A lone tryptophan marks one edge of this site, in a loop just ahead of a helix that carries paired arginines and a run of aliphatic side chains. The target was a transcriptional regulator from Azospirillum sp., possibly just one domain of it, and the binder was a nanobody, numbered here sequentially along its chain. All structures and binding outcomes were computed, and none was measured.

Target sequence: MKDEALSMAISKAGGVTRLAEALGITTEAVYQWERCPQRRVLAVVAATGGKVKAYQLRPDLYPAPAPRKRRAPLDTPKQQSAQP

Starting nanobody: EVQLVESGGGLVQPGGSLRLSCAASGRTDSIIAMGWYRQAPGKGRELVAGILVRDGITGYADSVKGRFTISRDNAKNTLYLQMNSLRPEDTAVYYCAFEDGSYNSDSDNSNDYWGQGTLVTVSS

Folding the sequences together gives this model.
Amino acid sequence: MKDEALSMAISKAGGVTRLAEALGITTEAVYQWERCPQRRVLAVVAATGGKVKAYQLRPDLYPAPAPRKRRAPLDTPKQQSAQP
Amino acid sequence: EVQLVESGGGLVQPGGSLRLSCAASGRTDSIIAMGWYRQAPGKGRELVAGILVRDGITGYADSVKGRFTISRDNAKNTLYLQMNSLRPEDTAVYYCAFEDGSYNSDSDNSNDYWGQGTLVTVSS
Repeated sequence: MKDEALSMAISKAGGVTRLAEALGITTEAVYQWERCPQRRVLAVVAATGGKVKAYQLRPDLYPAPAPRKRRAPLDTPKQQSAQP
Repeated sequence: EVQLVESGGGLVQPGGSLRLSCAASGRTDSIIAMGWYRQAPGKGRELVAGILVRDGITGYADSVKGRFTISRDNAKNTLYLQMNSLRPEDTAVYYCAFEDGSYNSDSDNSNDYWGQGTLVTVSS
């Protein structure tokens, strides 16, 4: 079952074939993704024209933007750099 | 291998502008995407802007949309970030990253290349 944010990114890019073409990878690779791979987040965000965000695709790696009130800093610098 | 060197950071007043550069050396023919990230002290890393090599499509974080512009030169060895209308919350170390598509591996063992960062401070 595909992740909801990844499914949205595929839709915004125009489908699996179009996304694969934009990234220069195979459609088989995109079909196998259950969630956006960590190292494809940059390319996928760009392919949607920024309509789907890094923190939507991988909230475990990228914190959501703070609301107008200040958020507690839950993520550590190690988490952002270490990527599981 | 690709080596990335960021430059163009510095101290600027609110409302000011800076242009960051990211010079790439080495083999870049397998790079599929390029981008800018930033990290403020004590905060998480944020993807600021990205561009696809193949068709030039760009994407921006909402926090910078309309103020920052990502671009690259025709030689494909330099990535730019034009930053206008700077705010104190833009203060961060800015990193460029290049995504390599040549090994088509989707594991967390990344083929991304990262620079050492350039500091941008927006303060009166």

In the starting model, the binder's Ala33, Leu47 and Leu52 covered the target helix from Leu42 to Ala47, while its Glu99 lay against the target's Arg40. This design was the first baseline.

Round 1 tried G50V/G59M/D106E, and in this model the binder appeared far worse at binding. Both CDR2 glycines had grazed the target's Ala46, whereas Asp106 in CDR3 had no steady partner. The variant could not be placed reliably, so crowding at the glycines was only a suspicion.

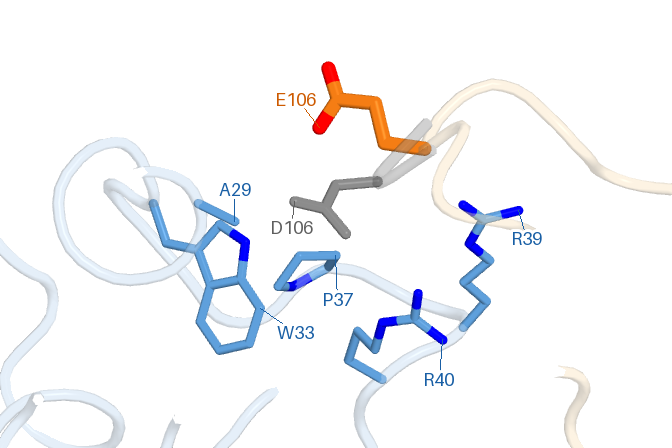
D106E overlaid on the baseline pose near the target's Trp33, Pro37 and Arg40, with the old side chain gray, the new one orange and target residues blue. Here and below, any dashes link polar atoms that lie close in one sampled model; the text follows the consensus of the predictions, so the two can differ.

Following L52Y/G101M/S105Y in round 2, the complex showed severely impaired predicted binding, with no dependable pose. The binder's Leu52 had nestled among the target's Ala22, Ala43, Ala46 and Ala47, while Gly101 and Ser105 skimmed the paired arginines. Tyrosine may have fitted that alanine patch poorly, but all three side chains had grown.

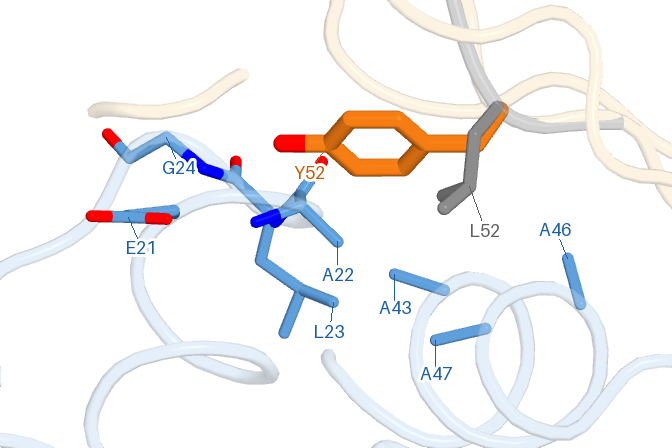
L52Y overlaid on the baseline pose, with the target's Ala22, Ala43, Ala46 and Ala47.

With A33G/L52G/N111W in round 3, the binder was predicted to bind far less tightly, and its position became uncertain. The glycines removed nonpolar cover from the target's Leu42 and alanine patch, while tryptophan added bulk near its Arg39. Together with round 2, this hinted that leucine suited position 52, without isolating it.

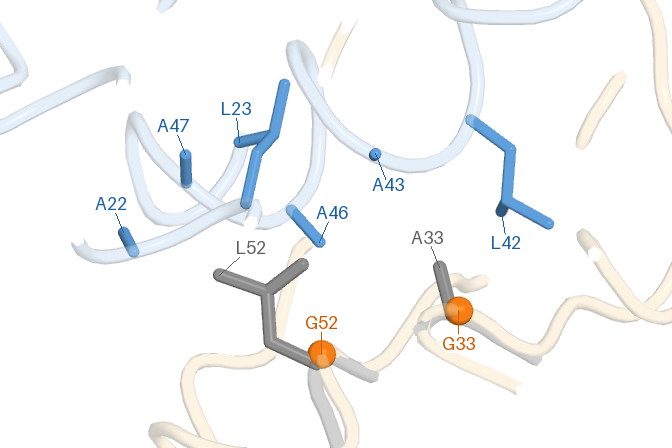
L52G and A33G overlaid on the baseline pose, facing the target's Leu42, Ala43 and Ala46.

Round 4 brought G35R/N104L/N111F, and the modelled hold loosened drastically. The binder's Gly35 had sat close to the target's Leu42, a greasy neighbor for an arginine, and the asparagines had brushed its Arg40 and Arg39, respectively. No credible pose emerged to separate these effects.

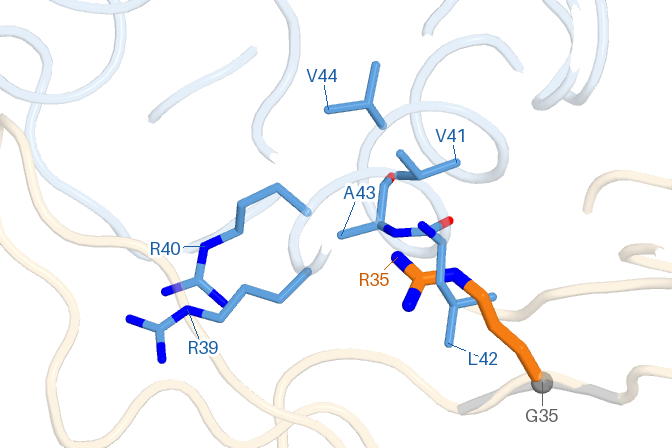
G35R overlaid on the baseline pose, beside the target's Arg39, Arg40 and Leu42.

In round 5, I32F/D100S/S110Y appeared to leave the modelled binder much worse at binding, with no settled placement. Ile32 in CDR1 had rested on the target's Leu23, and Asp100 and Ser110 had bordered its arginines. An oversized ring or the loss of an acid could each have contributed.

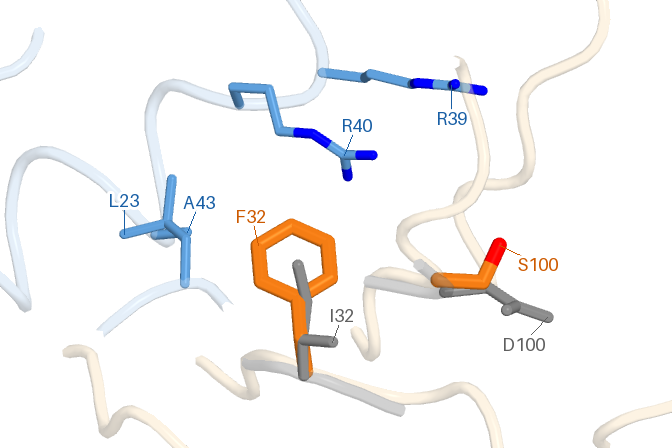
I32F and D100S overlaid on the baseline pose, near the target's Leu23 and Arg40.

After T58Y/S107E/D112L in round 6, predicted binding was badly impaired and the pose unresolved. The binder's Thr58 had only skirted the end of the target helix, Ser107 had no consistent contact, and Asp112 had grazed the target's Arg39. Such light contacts did not explain the loss.

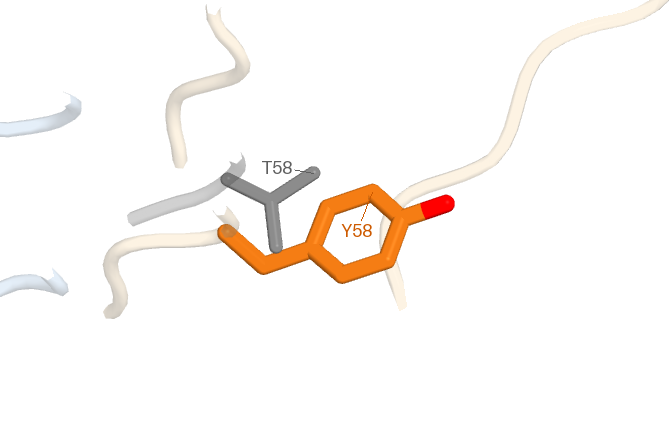
T58Y, with no target residue close enough to draw.

With E99M alone in round 7, the binder appeared to bind less tightly in the model. Glutamate had lain against the target's Arg40 and hydrogen-bonded to the backbone of its Ala43. Methionine reached Arg39 and Arg40 but lost that bond, suggesting that nonpolar contact could not replace the carboxylate.

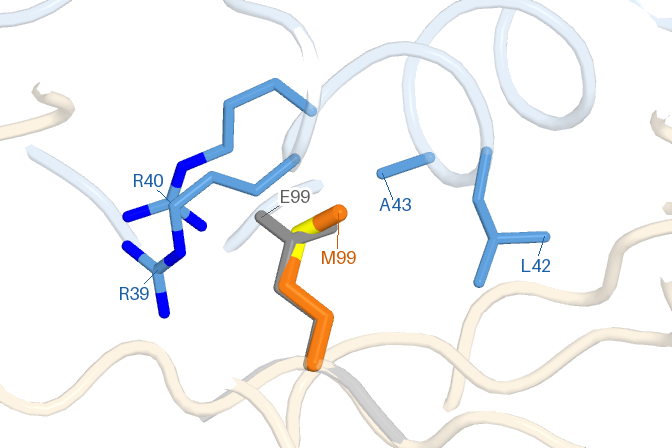
E99M among the target's Arg39, Arg40 and Ala43, with the old binder laid onto the new pose.

Once A33S/G59P/D108E was present in round 8, the predicted hold weakened sharply, leaving no trustworthy pose. Serine put a hydroxyl where alanine had met the target's Leu42 and Ala43, proline constrained the backbone near its Ala46, and glutamate lengthened an acid near its Gln38 and Arg58. Any of them could have mattered.

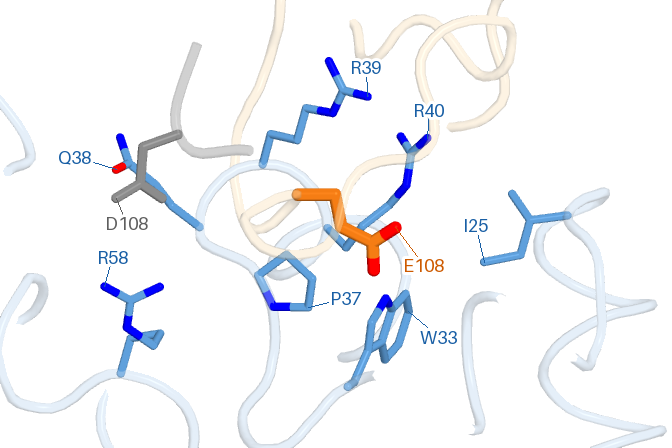
D108E overlaid on the baseline pose, near the target's Gln38, Arg39 and Arg58.

Round 9 tested I51T, which left the modelled binder about as good at binding as before. Both side chains only brushed the target's Ala46, although the binder's Ile57 now settled against Ala47. A similarly branched, neutral residue seemed tolerable here, but the change was not kept.

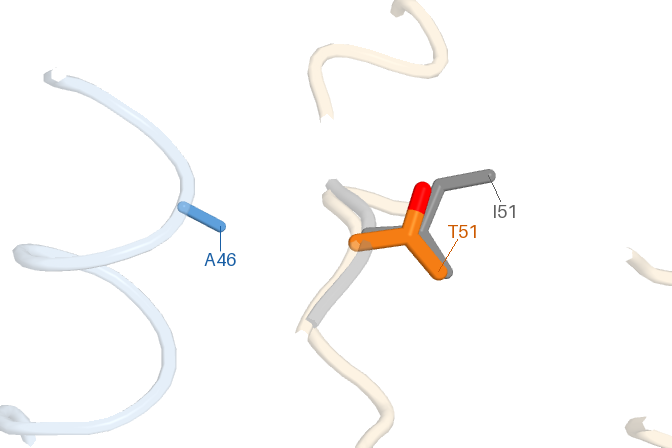
I51T beside the target's Ala46.

Following G59L in round 10, the complex showed greatly impaired computed binding and could not be posed reliably. Glycine had skimmed the target's Ala46, Gly49 and Gly50, where the helix turns into a loop. I inferred that this close approach left little room for a side chain, which also fitted the methionine and proline variants.

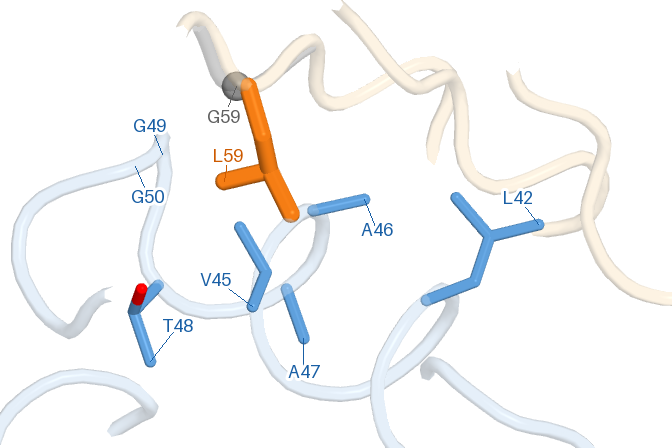
G59L overlaid on the baseline pose, facing the target's Ala46, Gly49 and Gly50.

With E99L in round 11, the binder was expected to bind less tightly. Leucine found the target's Leu42 but gave up the Arg40 contact and the bond to Ala43. Like methionine, it pointed to a need for polar chemistry at this position.

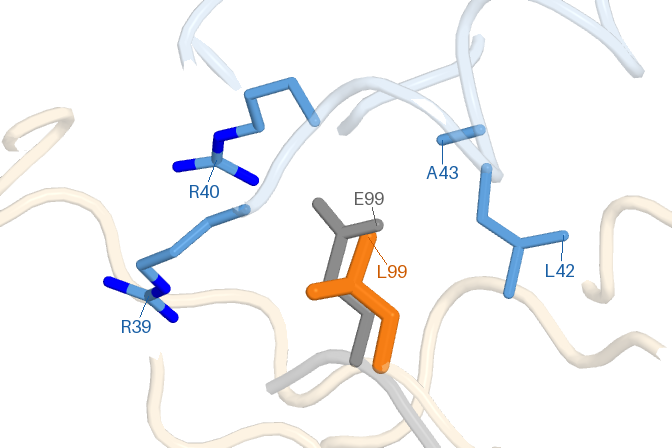
E99L with the target's Arg40, Leu42 and Ala43.

Round 12 combined G59L/N104F/D108Y, and the modelled hold became far looser, with no convincing placement. The rings replaced polar side chains lying near the target's Arg40 and Arg58, respectively. Since G59L alone had been enough for such a loss, little could be learned about them.

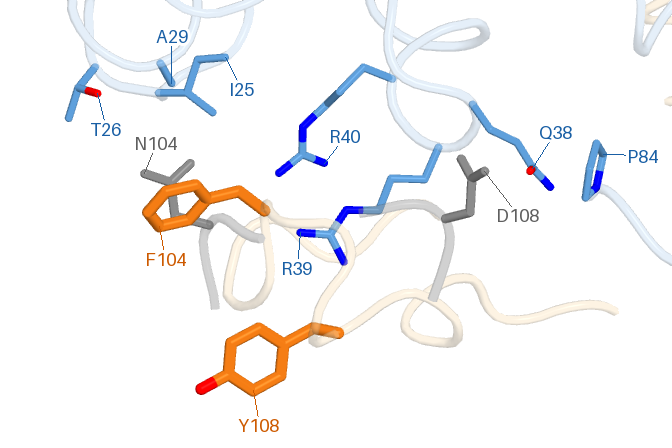
N104F and D108Y overlaid on the baseline pose, near the target's Ala29, Gln38 and Arg40.

In round 13, I57R/S110D/N111Q appeared to leave the modelled binder better at binding. Where Ile57 had merely grazed the helix end, arginine lay against the target's Ala47 and hydrogen-bonded to its backbone, plausibly exploiting a free carbonyl. Asp110 and Gln111 brushed the target's Gln38 as well as Arg39, and the binder's Tyr103 came to rest on Arg39. No single change could be credited, and all three entered the new baseline.

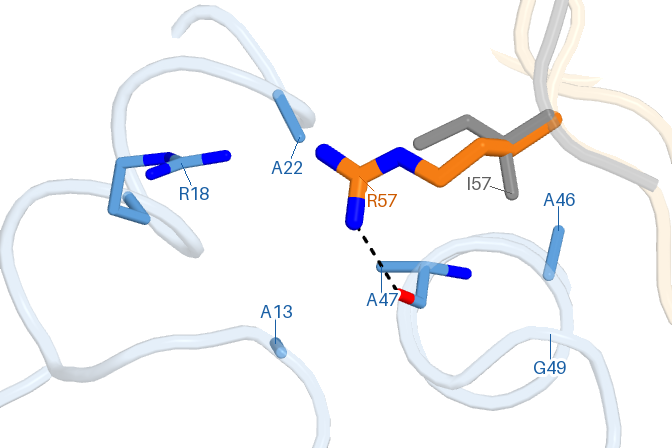
I57R with the target's Ala13, Ala46, Ala47 and Gly49.

Following R54G/E99K/Y103R in round 14, predicted binding fell steeply and the pose was indeterminate. In the baseline, the binder's Arg54 only skimmed the target's Glu21 and Ala22, but Glu99 bonded to the backbone of Leu42 and Ala43, and Tyr103 engaged Arg39 and Arg40. Placing new positive charges beside those arginines may have caused repulsion.

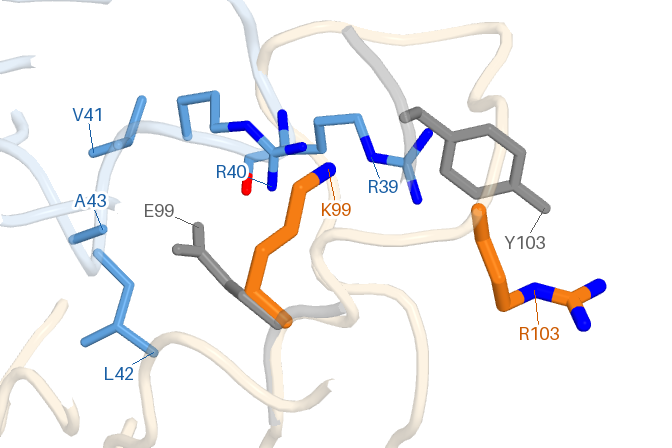
E99K and Y103R overlaid on the baseline pose, facing the target's Arg39, Arg40 and Ala43.

With E99Y/D106Y/D110N in round 15, the binder appeared to bind far less tightly in a model whose pose had shifted. Tyr99 kept only the target's Leu42, Tyr106 left Pro37 to graze Gln32, and Asn110 stayed near Arg39. The binder's Tyr37 gained Leu42, but Ala33 lost it and Tyr103 let go of the arginines. Stripping three acids from opposite a basic surface was a plausible cause.

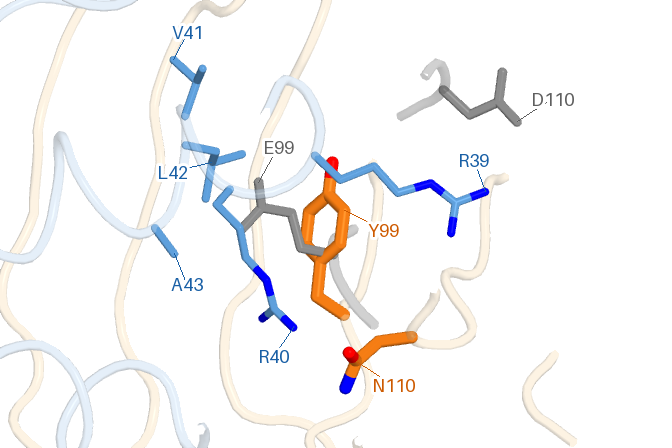
E99Y and D110N near the target's Arg39, Arg40 and Leu42.

Once I32V was present in round 16, the predicted hold tightened. Valine preserved the contact with the target's Leu23, while the binder's Arg57 gained a bond to the Ala13 backbone and its Asp106 settled against Trp33. The smaller side chain may have let the binder seat more closely, consistent with the earlier phenylalanine variant. This became the baseline.

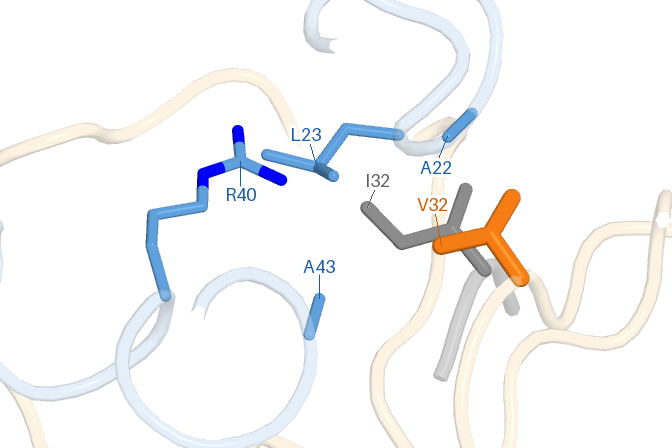
I32V beside the target's Ala22, Leu23 and Ala43.

In round 17, I51D appeared to leave the modelled binder worse at binding. Aspartate grazed the target's Ala46 just as isoleucine had. The framework's Tyr37 and Arg45 gained contacts with the target's Tyr62, but Asp100 lost its backbone bond to Arg39 and Asp106 left Trp33. Given that threonine had been tolerated, the charge may have unsettled the binder's loops indirectly.

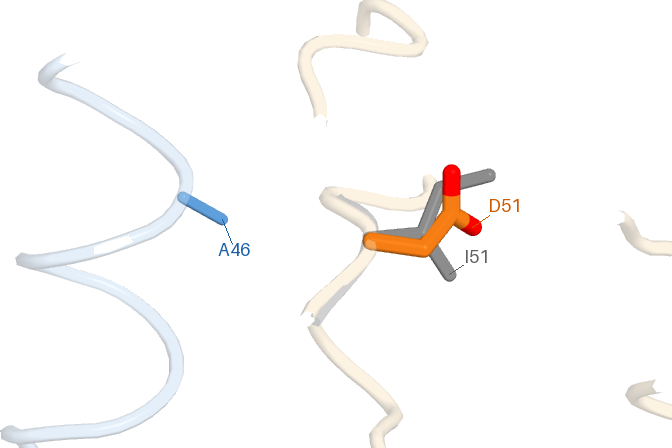
I51D next to the target's Ala46.

Following Q111A in round 18, the complex showed impaired predicted binding. In this baseline, glutamine bonded to the backbone of the target's Arg39 and lay across Arg39 and Leu42. Alanine made no lasting contact, and the binder's Asp110 slipped off Gln38. Glutamine's reach and amide both seemed useful, and the aromatics tried here earlier would also have lacked that amide.

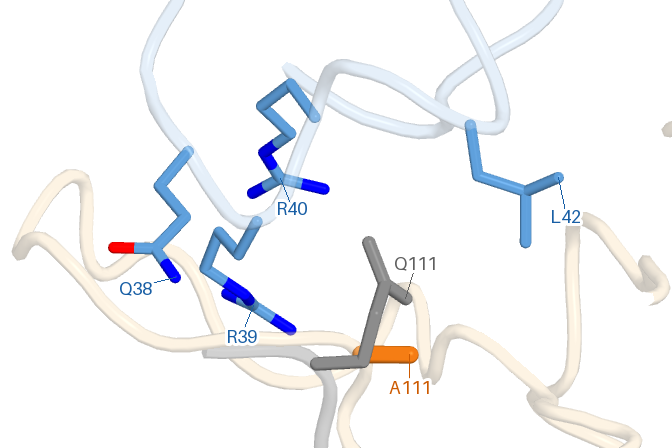
Q111A with the target's Gln38, Arg39 and Leu42.

With S105D in round 19, the binder was predicted to bind about as tightly. Serine had bonded to the target's Arg39 through its own backbone, whereas aspartate only brushed Arg39 and Arg40. Favorable charge may have offset the lost bond, and the change was not kept.

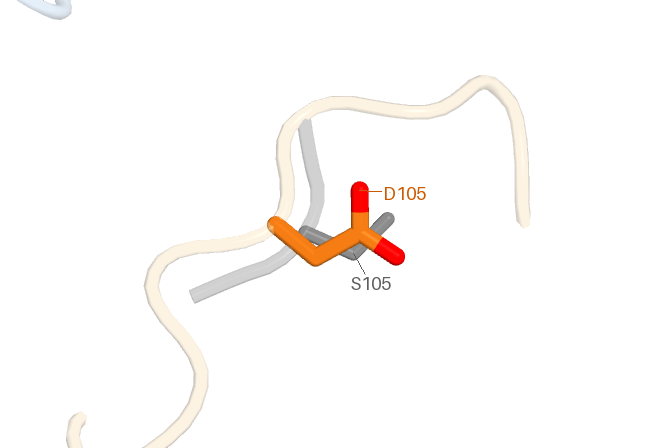
S105D, with no target residue near enough to show.

The best design overall carried I32V/I57R/S110D/N111Q. Its predicted binding was far better than the start's, although the modelled interface was only moderately confident.

Final nanobody: EVQLVESGGGLVQPGGSLRLSCAASGRTDSIVAMGWYRQAPGKGRELVAGILVRDGRTGYADSVKGRFTISRDNAKNTLYLQMNSLRPEDTAVYYCAFEDGSYNSDSDNDQDYWGQGTLVTVSS

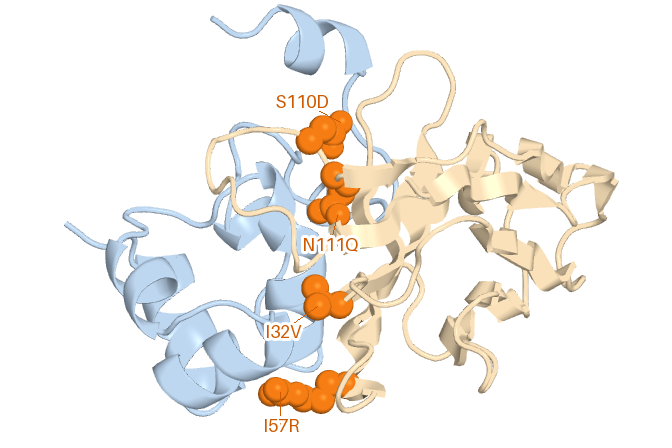
The whole final complex, with the target pale blue, the binder pale orange and the side chains that differ from the start as orange spheres.

For this target, the predictions favored compact nonpolar side chains over the aliphatic surface: the binder's Val32 on Leu23, and its Ala33, Leu47 and Leu52 along Leu42 to Ala47. At the helix end they favored keeping glycine at binder position 59, with Arg57 reaching the target's Ala13 and Ala47 backbone. The framework contributed Tyr37 against the target's Tyr62 and Asp62 paired with its Lys53.

The basic side of the site favored an acidic, hydrogen-bonding CDR3. In the final model, the binder's Glu99 and Asp106 paired with Arg40, Asp108 with Arg35 and Arg58, and Asp112 with Arg39, while Gln111 bridged Arg39 and Leu42. Single changes argued against nonpolar residues at binder position 99, leucine at 59, aspartate at 51 and shortening Gln111. Less certainly, since those changes came in groups, the predictions disfavored extra aromatic bulk over the helix and positive charge facing the arginines.